Mutational analysis of a minibinder against the acetolactate synthase 2 regulatory subunit

The starting design is a 73-residue minibinder that lays one strand and one helix against its target, the regulatory subunit of acetolactate synthase 2 from Gammaproteobacteria. All structures and effects on binding described here are computed, not measured.

Target sequence: MQQYQLVITANRRPETLERLLRVVRHRGFEVISLHSETQEKTLHLQLKVQSEREVELLINQLVKLPDVLDLH

Starting binder sequence: GKIEFRFNGIPKIVKKWFEEILGKDGDVKLKIEGNNMILEVEDAEVFQKYMDKIEILFALAFLLEEKEKKLKQ

The binder's first strand pairs with an exposed target strand: binder Lys2, Glu4 and Arg6 make backbone hydrogen bonds along the stretch from target Leu34 to Thr38. Alongside it, the binder's second helix covers a largely nonpolar surface that includes target Pro14, Leu17, Leu21, Val31 and Leu43. Salt bridges join binder Glu55 to target Arg25 and binder Glu65 to target Arg12, although Glu55 also lies near the like-charged target Glu18. Each variant is made from the running best, initially this design, and compared with it. All mutations are in the binder.

1. When introduced into this binder, Phe58→Trp is predicted to impair binding. Phe58, on the helix, rests against target Leu17, Thr38 and Leu43, whereas the tryptophan variant cannot be placed reliably on the target. The larger double ring may not fit between these residues, and Phe58 stays.

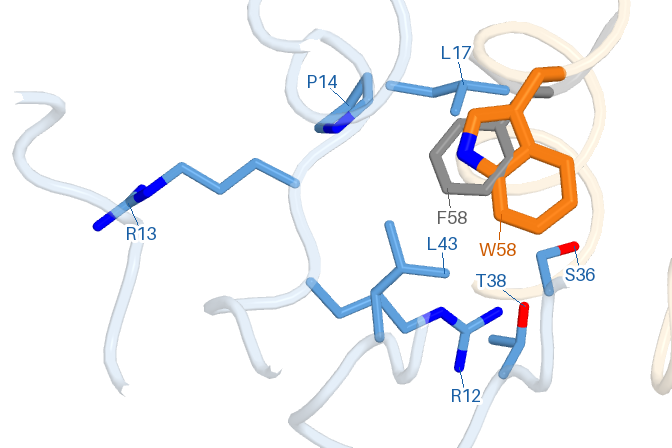
Phe58→Trp near target Leu17, Thr38 and Leu43, with the old side chain in gray, the new one in orange and target residues in blue. Each close-up shows one of several predicted models, with close polar atoms joined by dashes; the text goes by what most predictions agree on, which may be fewer bonds.

2. Per the model, Ala61→Arg + Phe62→Lys probably lowers affinity sharply. Ala61 only grazes target Arg12, while Phe62 covers the target loop of Arg12, Arg13 and Pro14. The variant has no well-defined binding position and is dropped. Two positive charges beside a pair of arginines, together with the loss of a nonpolar ring, are a plausible cause, though the mutations cannot be judged separately.

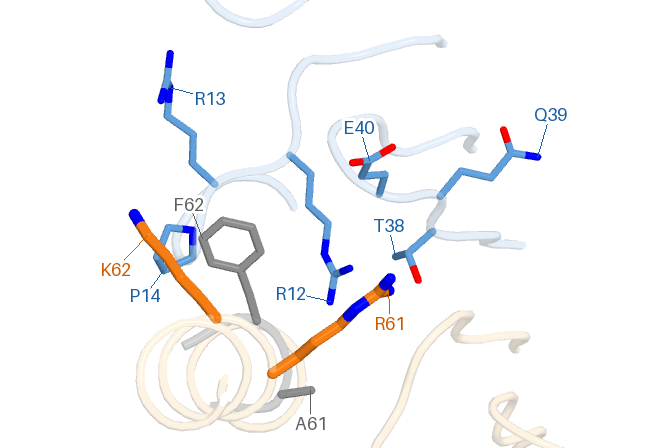
Ala61→Arg + Phe62→Lys, laid onto the earlier pose, near target Arg12, Arg13 and Pro14.

3. The model estimates that Phe58→Tyr diminishes binding. Tyrosine adds only a hydroxyl to the ring that meets target Leu17, Thr38 and Leu43, yet the placement of the binder becomes uncertain. Taken with the tryptophan result, this suggests little room for anything larger than phenylalanine, which is again retained.

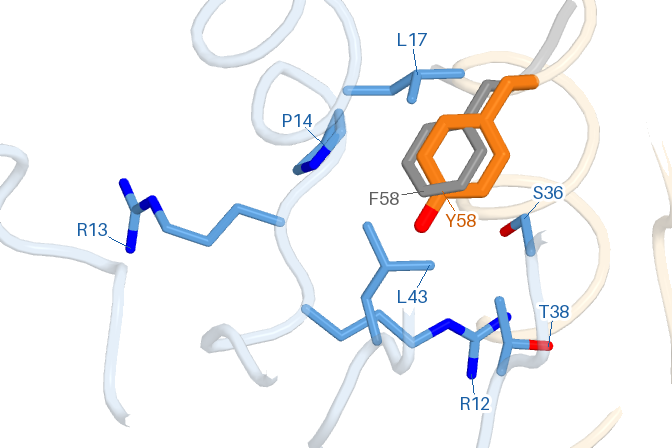
Phe58→Tyr near target Leu17, Thr38 and Leu43.

4. Of the running best and the Ala59→Ser variant, the better predicted binder is the running best. The methyl group of Ala59 sits against target Pro14, and with serine no dependable arrangement of the complex emerges. A proline ring offers a hydroxyl no hydrogen-bonding partner, and serine favors helices less than alanine does; either could matter.

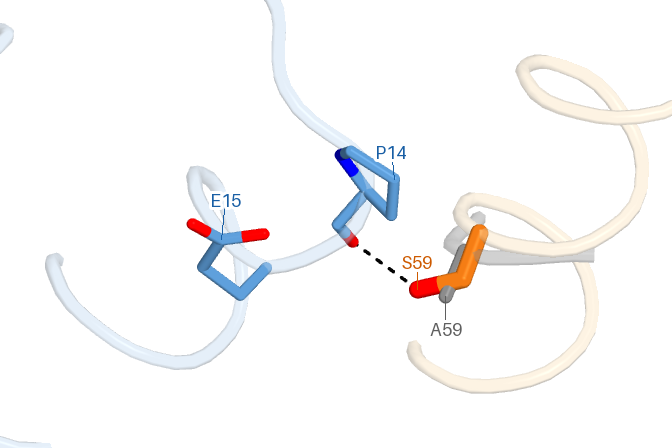
Ala59→Ser near target Pro14 and Glu15.

5. Introducing Phe5→Leu is predicted to improve binding. Phe5, on the strand, contacts target Leu17, Leu34 and Ser36, while leucine only brushes the last two. Binder Phe47 gains target Ile32, but binder Ile3 loses target Ser33 and Leu34, and binder Met51 loses target Arg25. These contacts do not explain the gain, although a smaller side chain might let the strand and helix settle more easily. The variant becomes the running best.

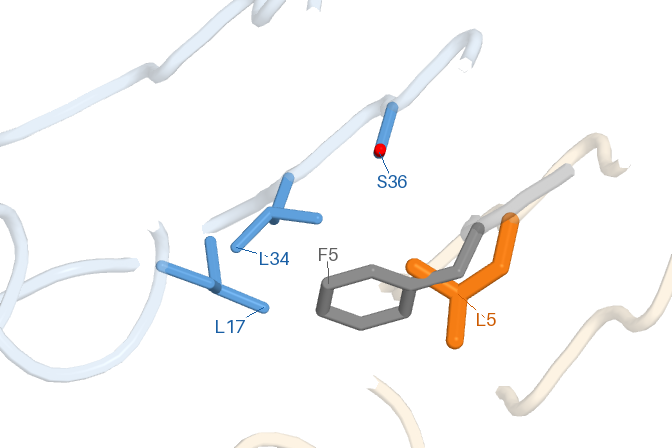
Phe5→Leu near target Leu17, Leu34 and Ser36.

6. According to the model, Arg6→His probably lowers affinity. Arg6 bonds through its backbone to target Ser36 and Thr38 and lies against target Glu37, whose charge complements its own. Histidine keeps only the Ser36 pairing. With the binder in this position, the shorter, mostly neutral side chain appears to leave the end of the strand less well anchored, and it is not adopted.

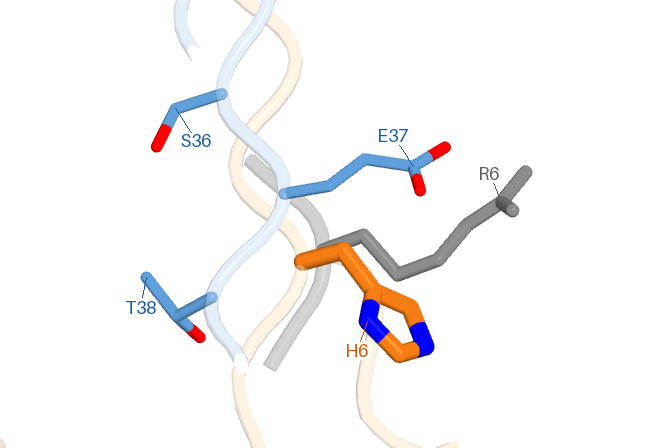
Arg6→His near target Ser36, Glu37 and Thr38.

7. The model estimates that Leu5→Phe + Phe7→Met weakens binding. Leu5 lightly contacts target Leu34 and Ser36, as Phe7 does target Thr38, and the variant finds no convincing fit. Restoring Phe5 undoes a favorable change, but the starting design sits on the target with that residue, so replacing the rigid Phe7 ring with flexible methionine may also contribute. Neither mutation is kept.

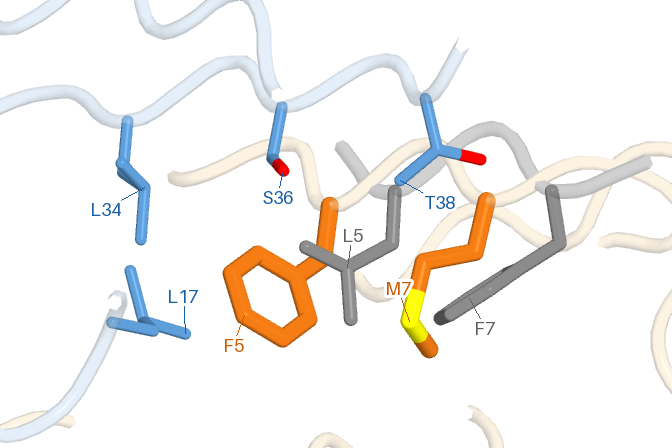
Leu5→Phe + Phe7→Met near target Leu17, Leu34, Ser36 and Thr38.

8. Between the running best and the Phe62→Ile variant, the better predicted binder is the variant. Isoleucine keeps the ring's contacts with target Arg12 and Pro14 and trades target Arg13 for Thr38. Binder Phe7 and Asn8 also engage that threonine, by packing and hydrogen bonding respectively, and binder Gln48 reaches target Glu30. A compact nonpolar side chain may let the helix and the end of the strand close in together. Ile62 is carried forward.

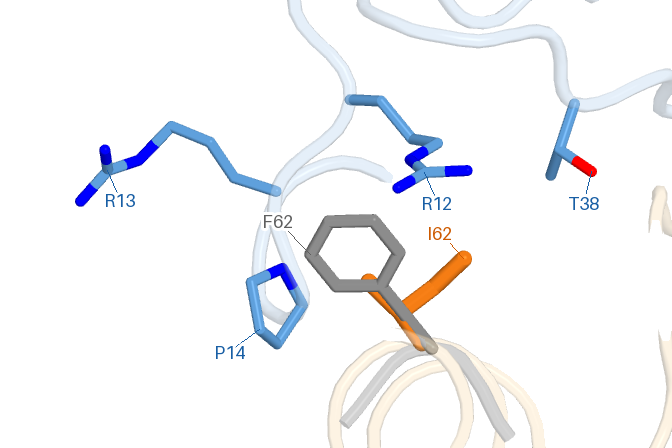
Phe62→Ile near target Arg12, Arg13, Pro14 and Thr38.

9. In this binder, Glu4→Ser + Asp52→Glu is expected to impair binding. Ser4 preserves the hydrogen bonds of Glu4 but no longer lies against target His35. On the helix, Asp52 skims target Arg25, whereas the longer glutamate has no lasting partner. Binder Ile3, Leu5 and Asn8 gain contacts along the target strand, but binder Phe7, Phe47 and Gln48 lose packing. The exchange seems unfavorable overall, and the pair is discarded.

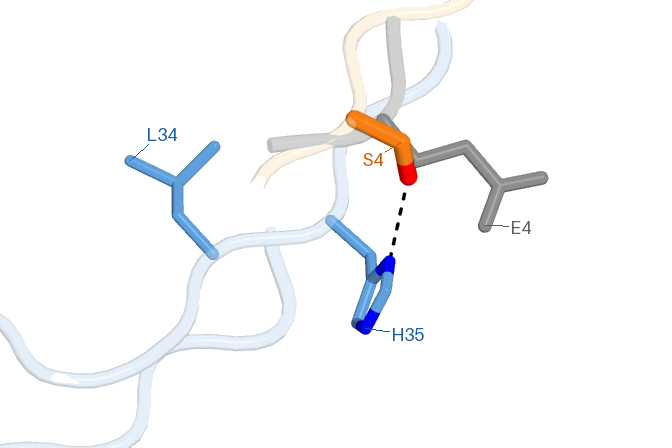
Glu4→Ser near target Leu34 and His35.

10. Per the model, Arg6→His + Glu55→Val + Glu65→His probably boosts affinity. The binder shifts, and its strand pairing slides by two residues. His6 now bonds to the backbone of target Leu34 and Ser36 and rests on target His35, the former role of binder Glu4. Binder Phe7 moves onto target Leu17 and Leu34, binder Leu5 also meets that Leu34, and binder Lys2 loses its pairing. Val55 gives up the salt bridge to target Arg25 and the contact with target Leu21, but lies against target Leu17 and Glu18 without a repelling charge. His65 replaces the salt bridge to target Arg12 with a hydrogen bond and packing. Because His6 alone was unfavorable, the benefit likely depends on its companions or on the shift. All three mutations enter the running best.

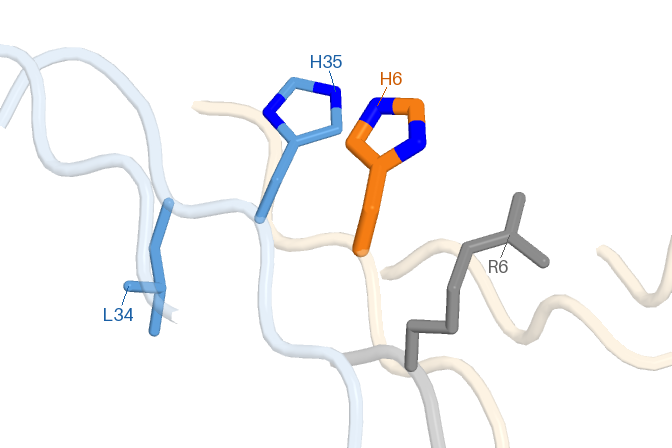
Arg6→His near target Leu34 and His35, with the old binder laid onto the new pose.

11. The model estimates that Glu4→Ser + Ile62→Tyr + Glu66→Gln greatly diminishes binding. Ser4 keeps the backbone pairing with target Leu34, and Tyr62 still covers the target loop, adding a hydrogen bond to the Arg12 backbone. However, neutral Gln66 loses the salt bridge that Glu66 makes with target Arg12, and binder His65 loses its hydrogen bond to the same residue. Binder Phe7 and Asn8 release target Leu17 and Thr38, respectively. New contacts from binder Ile3 and Lys69 evidently do not compensate. Bulk at position 62 and lost charge at 66 are both plausible causes, and the variant is dropped.

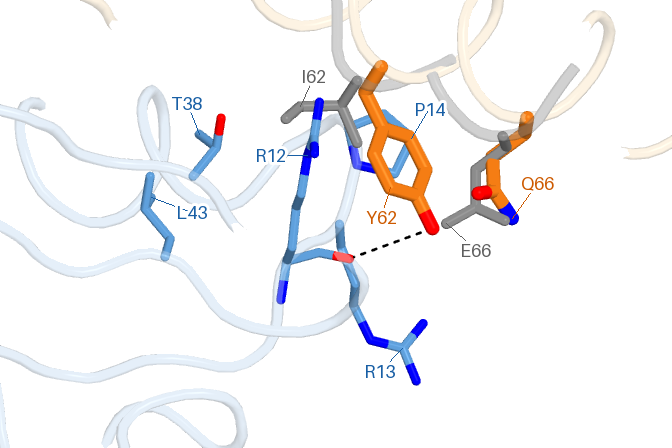
Ile62→Tyr + Glu66→Gln near target Arg12, Arg13 and Pro14.

12. Of the running best and the Asn8→Ser variant, neither is predicted to bind appreciably better. Both residues pair with the backbone of target Ser36 and Thr38, but only asparagine reaches target Glu37. That side-chain contact seems to count for little in this design, and Asn8 remains.

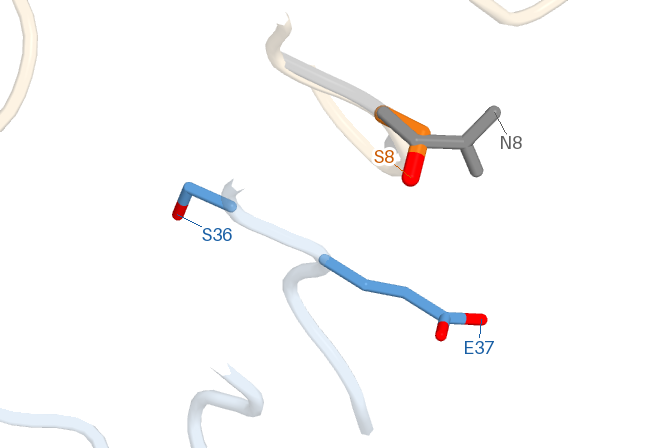
Asn8→Ser near target Ser36 and Glu37.

13. When introduced together, Glu4→Tyr + Phe58→His is predicted to improve binding. Tyr4 extends the backbone pairing from target Leu34 to Ile32, perhaps because tyrosine favors strands more than glutamate does. His58 keeps the contacts of phenylalanine with target Leu17 and Leu43 using a smaller ring, consistent with limited space there. Binder His65 loses its hydrogen bond to target Arg12. Neither mutation is tested alone, so the credit cannot be divided, and both are carried forward.

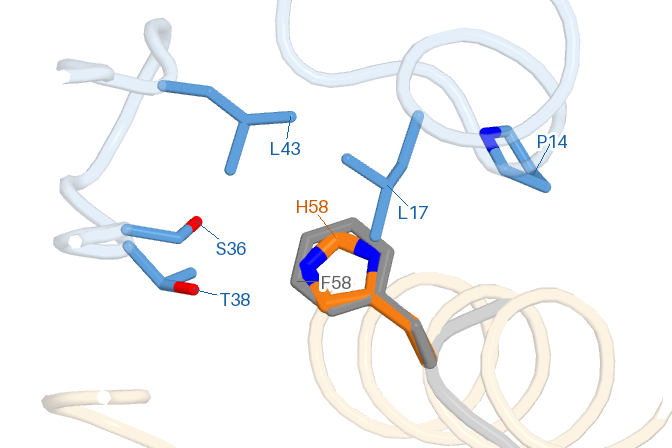
Phe58→His near target Leu17, Thr38 and Leu43.

14. According to the model, His6→Arg + Asn8→Gln probably lowers affinity. Arg6 returns to its earlier partners, target Ser36, Glu37 and Thr38, displacing position 8. Gln8 hydrogen bonds to target Arg12, Thr38 and Glu40 but loses the regular strand pairing of Asn8, and the salt bridge from binder Asp52 to target Arg22 disappears. The strand seems to slip back to an alignment that no longer suits the helix, and the running best stands.

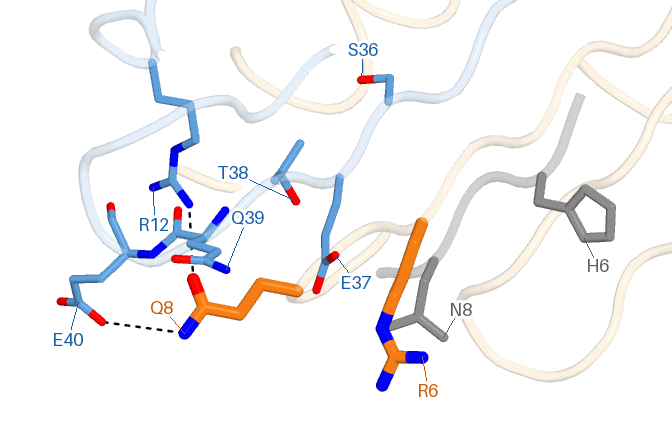
His6→Arg + Asn8→Gln near target Arg12, Ser36, Glu37, Thr38 and Glu40, with the old binder laid onto the new pose.

15. The model estimates that Asn8→Ser, now in the design carrying Tyr4 and His58, diminishes binding. As before, the backbone bonds to target Ser36 and Thr38 survive and the contact with target Glu37 is lost. The contacts do not reveal why the same change was neutral earlier; its cost may depend on the rest of the binder. Asn8 is kept.

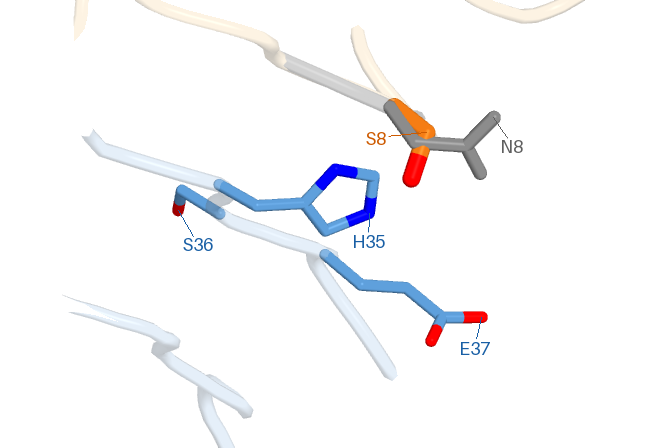
Asn8→Ser near target His35, Ser36 and Glu37.

16. Between the running best and the Ala44→His variant, neither is clearly the better predicted binder. Alanine and histidine both contact target Glu30, and the ring adds no new partner. This end of the helix probably lies at the rim of the interface, with room to spare, and Ala44 stays.

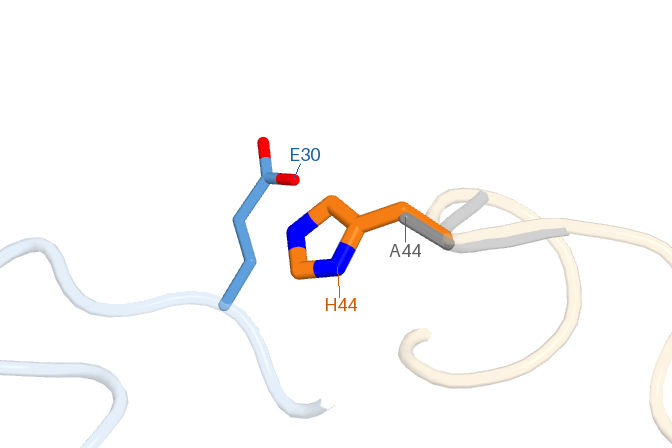
Ala44→His near target Glu30.

17. In this binder, His6→Tyr + Asn8→Ser is expected to impair binding. Tyr6 reproduces the backbone pairing of histidine and its contact with target His35, while Ser8 again loses target Glu37. Binder His65 regains its hydrogen bond to target Arg12, and binder Lys69 forms a salt bridge with target Glu40. Since Ser8 alone is unfavorable in this design, it could account for the result, leaving the effect of Tyr6 uncertain. The pair is not adopted.

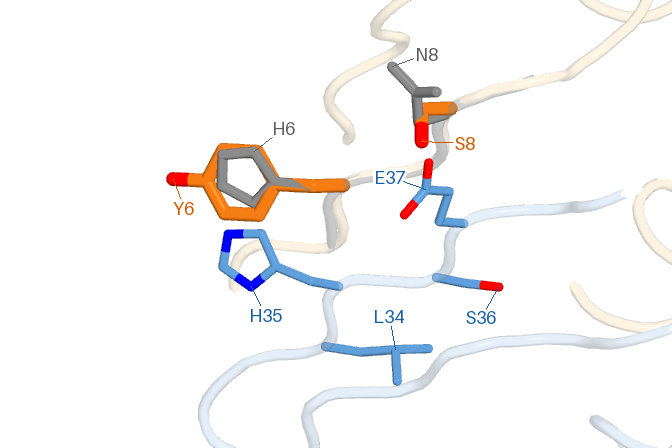
His6→Tyr + Asn8→Ser near target Leu34, His35, Ser36 and Glu37.

The best design overall is variant 13, which carries Glu4→Tyr + Phe5→Leu + Arg6→His + Glu55→Val + Phe58→His + Phe62→Ile + Glu65→His. It is predicted to bind far better than the starting design, and its interface is modelled with confidence.

Final binder sequence: GKIYLHFNGIPKIVKKWFEEILGKDGDVKLKIEGNNMILEVEDAEVFQKYMDKIVILHALAILLHEKEKKLKQ

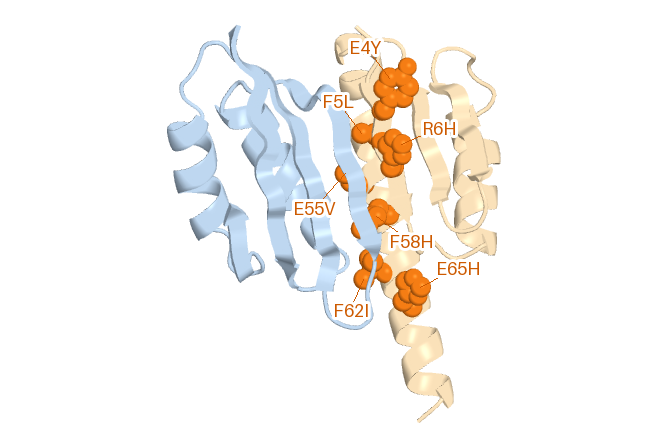
The final complex, with the target in pale blue, the binder in pale orange and the side chains that differ from the start as orange spheres.

Against this target, the predictions favor a binder strand that pairs continuously from target Ile32 to Thr38, here through binder Tyr4, His6 and Asn8. Between these, the nonpolar binder Leu5 and Phe7 cover target Leu34, with Phe7 also reaching target Leu17. Position 6 depends on the alignment: arginine is preferred in the original one, while histidine accompanies the more favorable, shifted one. Asparagine is a safer choice than serine at position 8, and position 44 accepts either alanine or histidine.

On the helix, the predictions favor modestly sized side chains over the target's nonpolar surface: binder Val55 and His58 at target Leu17, and binder Ala59, Ile62 and Leu63 around target Pro14. Val55 and His58 are supported only in combination with other mutations. Polar residues border this patch, with binder Gln48 meeting target Arg25, binder Asp52 meeting target Arg22, and binder His65 and Glu66 meeting target Arg12. The predictions disfavor rings larger than phenylalanine at position 58, a hydroxyl at 59 and aromatic bulk at 62. On the evidence of combined mutations, they also argue against adding positive charge or removing the Glu66 salt bridge beside the target's Arg12–Arg13 loop.